Student: The target is a DUF2141 domain-containing protein from Alteromonadales: MNKLQGLMFASMTLMATAAVADEGHELTVVVTGVSSAEGNIRAVLCQEDEQFPNVCEIRQVVPAAEGTVKIVFPDIPAGEYAFAAFHDANDDQRLNFSQNGMPAEGLIFSQDAMGRMGPPNFQDSAFELTDDQRILAAARYFE

The starting binder is a nanobody: QVQLQESGGGLVQAGGSLRLSCAASGNTSSNLWMGWYRQAPGKEREFVAAIFGGLGEGYADSVKGRFTISRDNAKNTVYLQMNSLKPEDTAVYYCASGLLRYWGQGTQVTVSS

The two are predicted to dock like this:
Amino acid sequence: MNKLQGLMFASMTLMATAAVADEGHELTVVVTGVSSAEGNIRAVLCQEDEQFPNVCEIRQVVPAAEGTVKIVFPDIPAGEYAFAAFHDANDDQRLNFSQNGMPAEGLIFSQDAMGRMGPPNFQDSAFELTDDQRILAAARYFE
Amino acid sequence: QVQLQESGGGLVQAGGSLRLSCAASGNTSSNLWMGWYRQAPGKEREFVAAIFGGLGEGYADSVKGRFTISRDNAKNTVYLQMNSLKPEDTAVYYCASGLLRYWGQGTQVTVSS
């Protein structure tokens, strides 16, 4: 410890903020109901102070597979998160729309939050990560 | 509840431009998706353009290349820039949010030849 001088224990002030950072955990998101193996699943894992789901630091892209796709986020600190993804079947890295104005690609949100009130916010999708963890999220297709 | 207010409609000559605005108010979890639809007399309401946050935007084939949807997140407002207007674009234009759950009152666009 620093300090100061410190006789025995002193001061650990500076360490308190650094010591709050936990060891990272592995989050596995099991995406179900994927309609085809075309393209990729593009995913984000967002904290509340980010702009869910658009601007988030933690990202993954995995190949699509029909039925079930696992997305692994390694080394994630404990905390509150929201997961979002879309099935980018044509691999253009953008969410596409059908001619009726609805999303043309599958959307996935943690807590299966894409539902009653339309697209969810962070709070509708939020979950707590405390250890290595597996969550389920269903892909939803419109038309 | 979300409230949507359109503005910017009017009368314009063919080949001209207009910019529509849709200000959203109210507390909602779902203003990520916002869209424009239009309805001409005696016709069904049809899709014009939509935007989903920063993930993408889409257009009906009949307006693609002439119309541009955009969003000002700070003002919670979407815009429809309409260029190269045609008489066939004459309609009441409606703003929608929440994947068609919420609708504005509409703004008239009339394109004269």

Where do they meet?

Tutor: Mostly on target loops. The binder's CDR2 lies against target L95, F97 and L107, CDR1 against P53, P119 and N121, and CDR3 around M102 and M117, while the framework meets Q99 to G101. Numbering is sequential along each chain, not an antibody scheme. The structures are modeled, and every effect on binding is an estimate untested by experiment.

Student: Binder G98, in CDR3, grazes target M117, G118 and P119. Does G98P make this a better binder?

Tutor: No, a far worse one, by prediction. Proline rests on M117, but binder W33 loses its hydrogen bond to the backbone of target G101. The rigid ring may distort the loop.

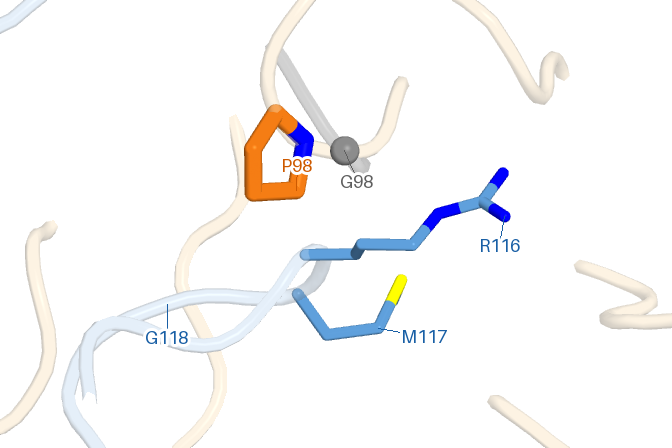
G98P, with the old binder overlaid on the new pose, shows the old residue in gray, the new in orange and target R116, M117 and G118 in blue. Dashes in these pictures mark polar contacts in a single prediction; the text counts only contacts that most of the models share.

Student: Binder S29, in CDR1, touches target N121. How's binding affected by S29D?

Tutor: Negatively, in the model, even though aspartate adds a hydrogen bond to N121. Partly burying a charge may cost more than that bond repays.

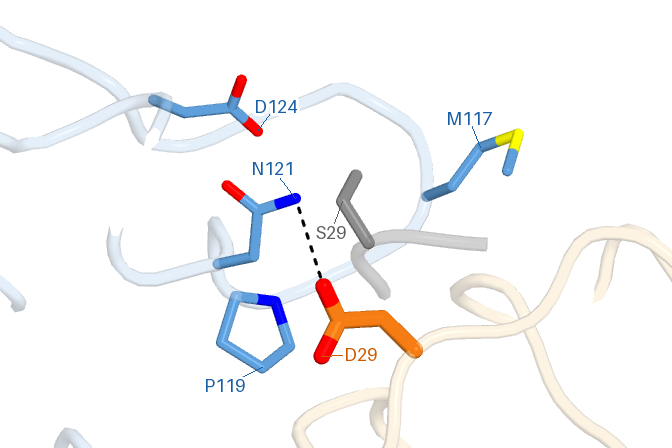
S29D is shown with target M117, P119, N121 and D124.

Student: Binder R101, in CDR3, touches target M117 and hydrogen-bonds to the R116 backbone. Say we engineer in R101A. Gain, loss, or no real change?

Tutor: No real change is predicted, so the parent stays. Both contacts vanish, which suggests they contribute little.

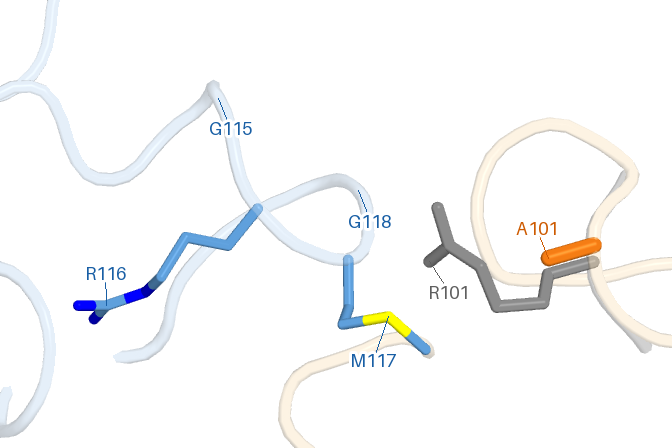
R101A is shown with target G115 to G118.

Student: The backbone of binder G54, in CDR2, hydrogen-bonds to target N54. Does G54T render the binder less effective?

Tutor: Yes, less effective, as modeled. Threonine adds hydrogen bonds to target N54 and the backbone of target F52, but binder W33 loses its bond to target G101, and binder L99 leaves target F142. Fitting threonine may shift the binder.

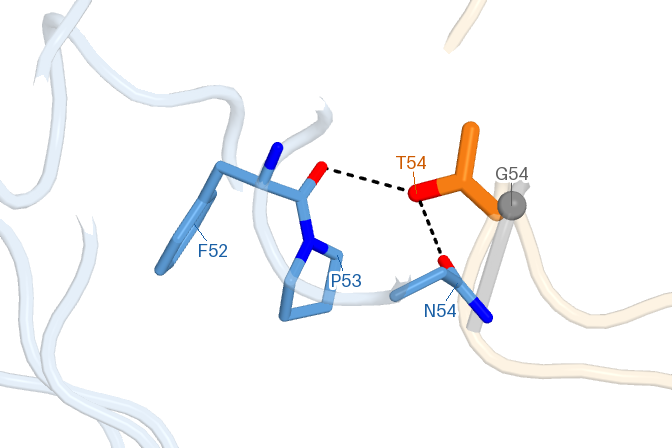
G54T, with the old binder overlaid on the new pose, is shown with target F52, P53 and N54.

Student: Binder L55, in CDR2, lies against target L95, and their backbones share a hydrogen bond. Is L55F harmful or helpful?

Tutor: Helpful, the prediction says, and this becomes the parent. Phenylalanine keeps those contacts and reaches target P53, A84, A85, F86 and L107, apparently filling a hydrophobic pocket that leucine leaves open. Binder L32 also gains target F109, and binder N73 bonds to target N54.

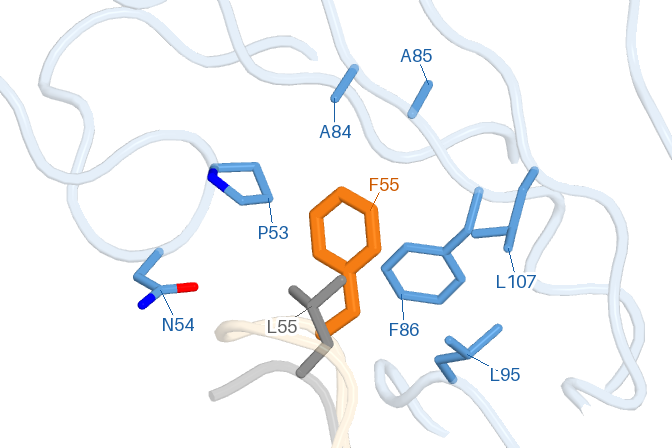
L55F is shown with target P53, N54, A84 to F86, L95 and L107.

Student: In this parent, binder S29 touches and hydrogen-bonds to target N121. Does S29L make a better binder?

Tutor: No, it's expected to be worse. Leucine finds no lasting contact, and binder L32 loses target P53 and F109. Together with the aspartate trial, this suggests the position suits something small, polar and neutral.

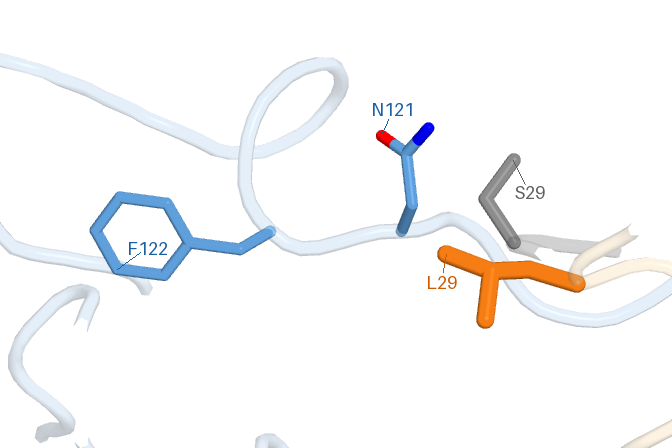
S29L is shown with target N121 and F122.

Student: Binder G58, in CDR2, just brushes target F97. How's binding affected by G58R?

Tutor: Very negatively, by prediction, with no reliable bound arrangement. There may be no room for arginine, but there are no contacts to confirm that.

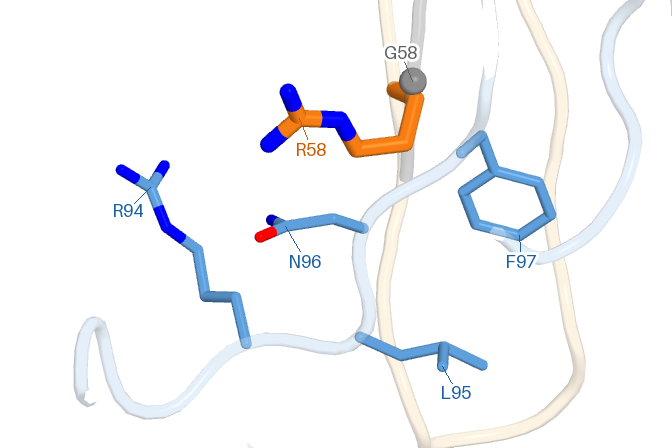
G58R is shown with target R94 to F97.

Student: Binder F55 sits among target P53, A84 to F86, L95 and L107. Say we introduce F55W. Gain, loss, or no real change?

Tutor: A predicted gain, and W55 carries forward. It touches the same residues and keeps the backbone bond, so the larger ring probably fills the pocket more fully. The bond from binder N73 disappears and seems dispensable.

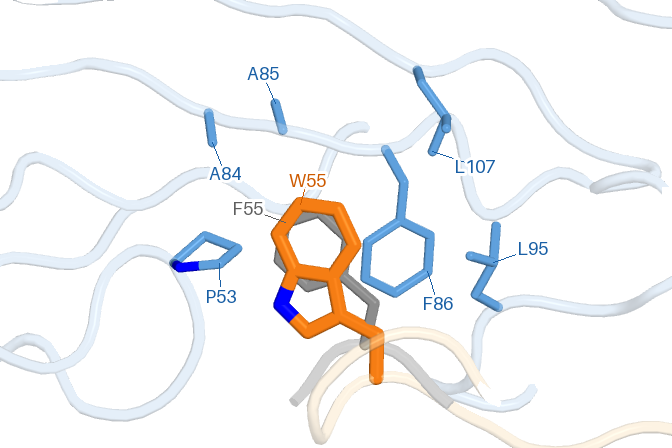
F55W is shown with target P53, A84 to F86, L95 and L107.

Student: Binder L99, in CDR3, contacts target M102, P103, P119 and F142. Does L99F render the binder less effective?

Tutor: No, about equally effective in the model, and leucine stays. Phenylalanine adds target M114 and G118, but binder F52 loses target F109 and M114, among other shifts. The contacts seem redistributed with no net benefit.

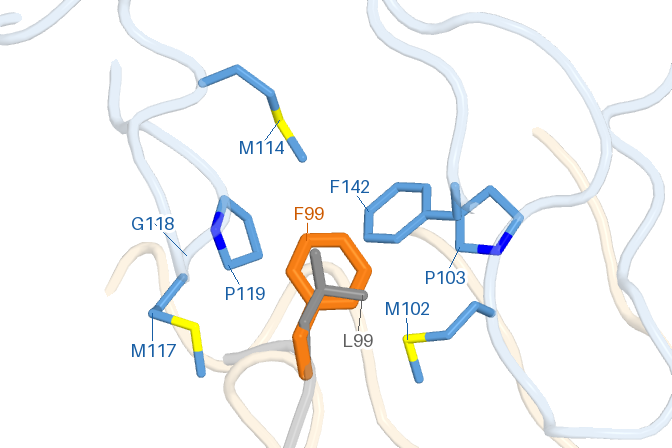
L99F is shown with target M102, P103, M114, M117 to P119 and F142.

Student: Next door, binder L100 leans on target M102. Is L100W harmful or helpful?

Tutor: Very harmful, as computed. Tryptophan only skims target G101 and M102, binder W33 loses its bond to G101, and binder L32 and F52 lose target F109. The bulk probably unsettles the wider interface.

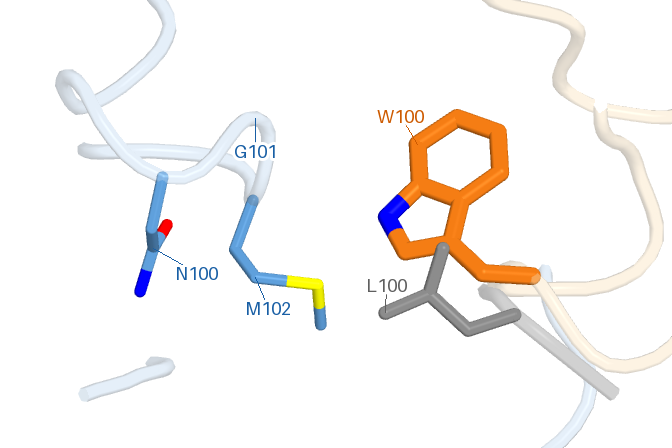
L100W is shown with target N100, G101 and M102.

Student: Binder F52, in CDR2, contacts target L95, F97, L107, F109 and M114, while binder L99 meets target M102, P103, P119 and F142. Do F52Y and L99I together make a better binder?

Tutor: No, a far worse one is predicted. Tyrosine trades target F109 and M114 for P119, while isoleucine keeps leucine's partners and adds G118. A hydroxyl in a hydrophobic patch could be costly, but this trial can't separate the mutations.

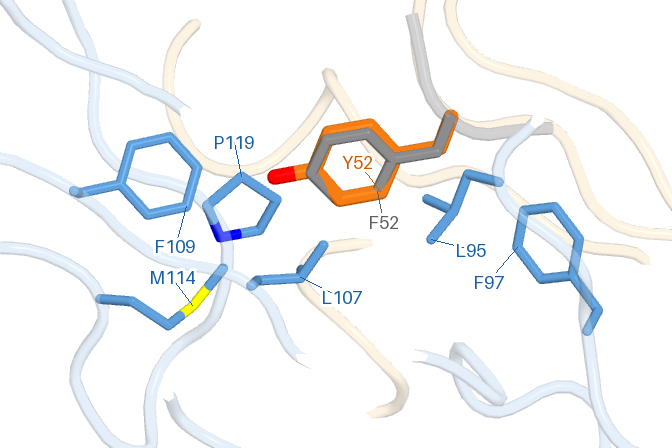
F52Y is shown with target L95, F97, L107, F109, M114 and P119.

Student: Binder L32, in CDR1, sits against target P53, F109 and P120. How's binding affected by L32F?

Tutor: Negatively, the model suggests. The ring gains target F52 and P119 but loses F109, and the binder's own F52 loses target F109 and M114. The larger side chain may disturb their shared packing.

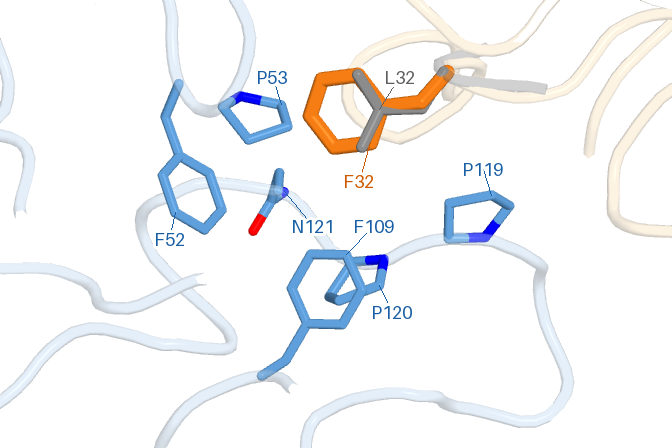
L32F is shown with target F52, P53, F109 and P119 to N121.

Student: Binder G56, in CDR2, lightly touches target R94, L95 and F97. Say we engineer in G56W. Gain, loss, or no real change?

Tutor: A large predicted loss, with no dependable placement on the target. The loop probably runs too close to the surface here for a bulky ring.

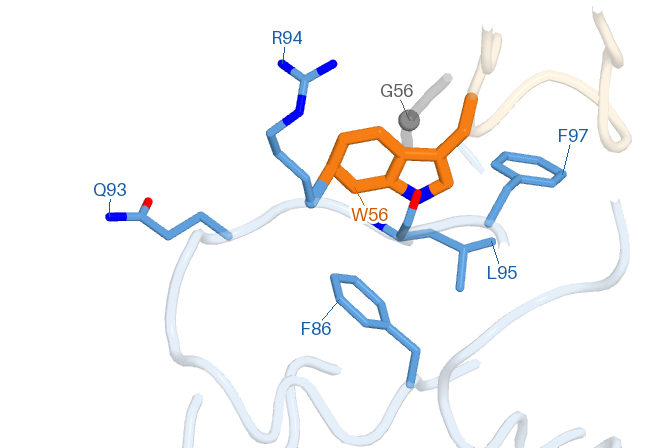
G56W is shown with target F86, Q93 to L95 and F97.

Student: Take that glycine again, along with binder S29, which bonds to target N121. Do S29N and G56Y render the binder less effective?

Tutor: Yes, far less, by prediction, and no convincing complex forms. The G56W trial makes tyrosine the likelier cause, though asparagine may contribute.

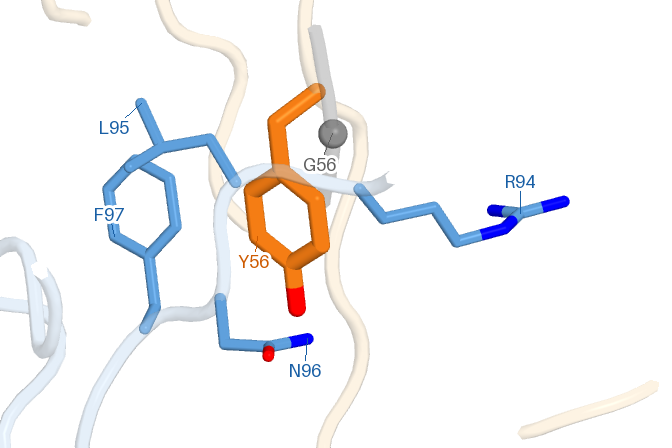
G56Y is shown with target R94 to F97.

Student: Binder G53, also in CDR2, grazes target N54, while binder G56 still skirts target R94, L95 and F97. Is G53R with G56V harmful or helpful?

Tutor: Very harmful, in the model, which finds no trustworthy binding position. Either mutation could crowd the target or strain a turn that needs glycine.

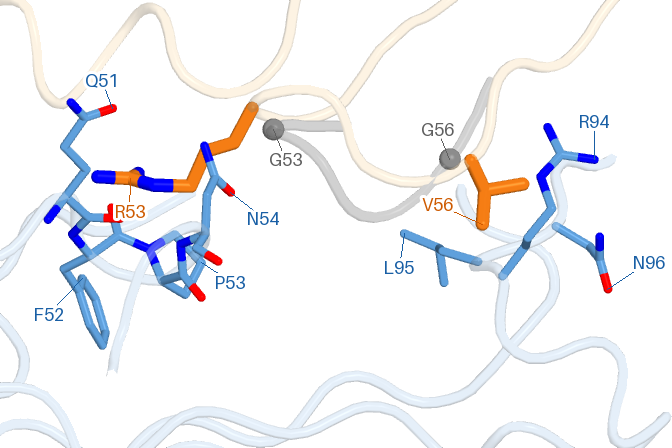
G53R and G56V, overlaid on the parent's pose, are shown with target Q51 to N54 and R94 to N96.

Student: In CDR1, binder S30 hardly reaches target P119, and binder N31 has no stable contact. Do S30G and N31T make a better binder?

Tutor: Yes, they're predicted to, and both are kept. Neither gains a contact itself, but binder W33 now meets target P119 and binder W55 hydrogen-bonds to the backbone of target P53, while binder S29 loses its packing against target N121. The effect looks indirect, perhaps through loop shape, and neither mutation can take sole credit.

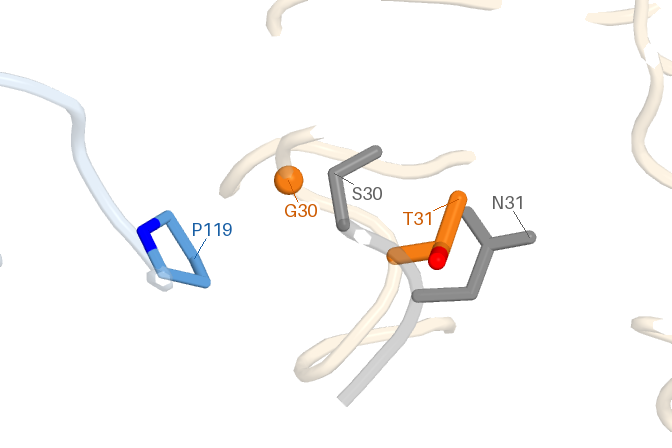
S30G and N31T are shown with target P119.

Student: Which design is best overall?

Tutor: The one carrying S30G, N31T and L55W, with a confidently modeled interface and far better predicted binding than the start: QVQLQESGGGLVQAGGSLRLSCAASGNTSGTLWMGWYRQAPGKEREFVAAIFGGWGEGYADSVKGRFTISRDNAKNTVYLQMNSLKPEDTAVYYCASGLLRYWGQGTQVTVSS

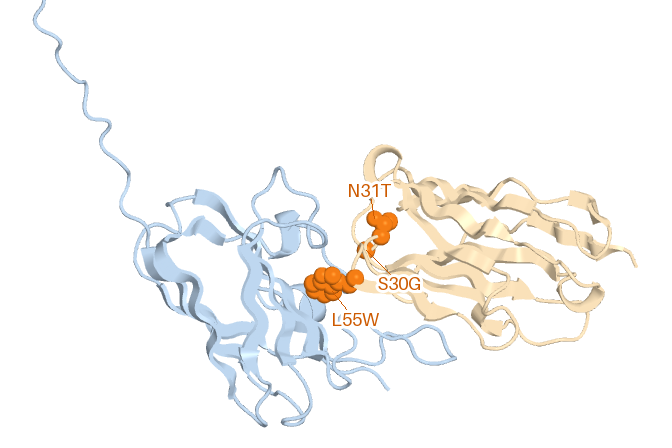
The final complex shows the target in pale blue and the binder in pale orange, with side chains that differ from the start as orange spheres.

Student: So what does this target want from a binder?

Tutor: The predictions favor a large aromatic at binder position 55, with tryptophan the best tried, in the pocket formed by target P53, A84 to F86, L95 and L107. Around it, they favor keeping the hydrophobic binder residues L32, F52, L99 and L100. Position 99 tolerates phenylalanine, and 101 can do without arginine.

The best model also retains polar links that no trial mutates: binder W33 and Y37 to the backbones of target G101 and N100, the backbones of binder Y59 and D61 to target Q99, and a salt bridge from binder E57 to target R94.

In the binder's loops, the predictions favor serine at 29, the G30 and T31 pair, and glycine at 54, 56, 58 and 98, perhaps also 53. They argue against bigger rings at 32 and 100, the F52Y and L99I combination, and extra local contacts that come at the expense of the surrounding interface.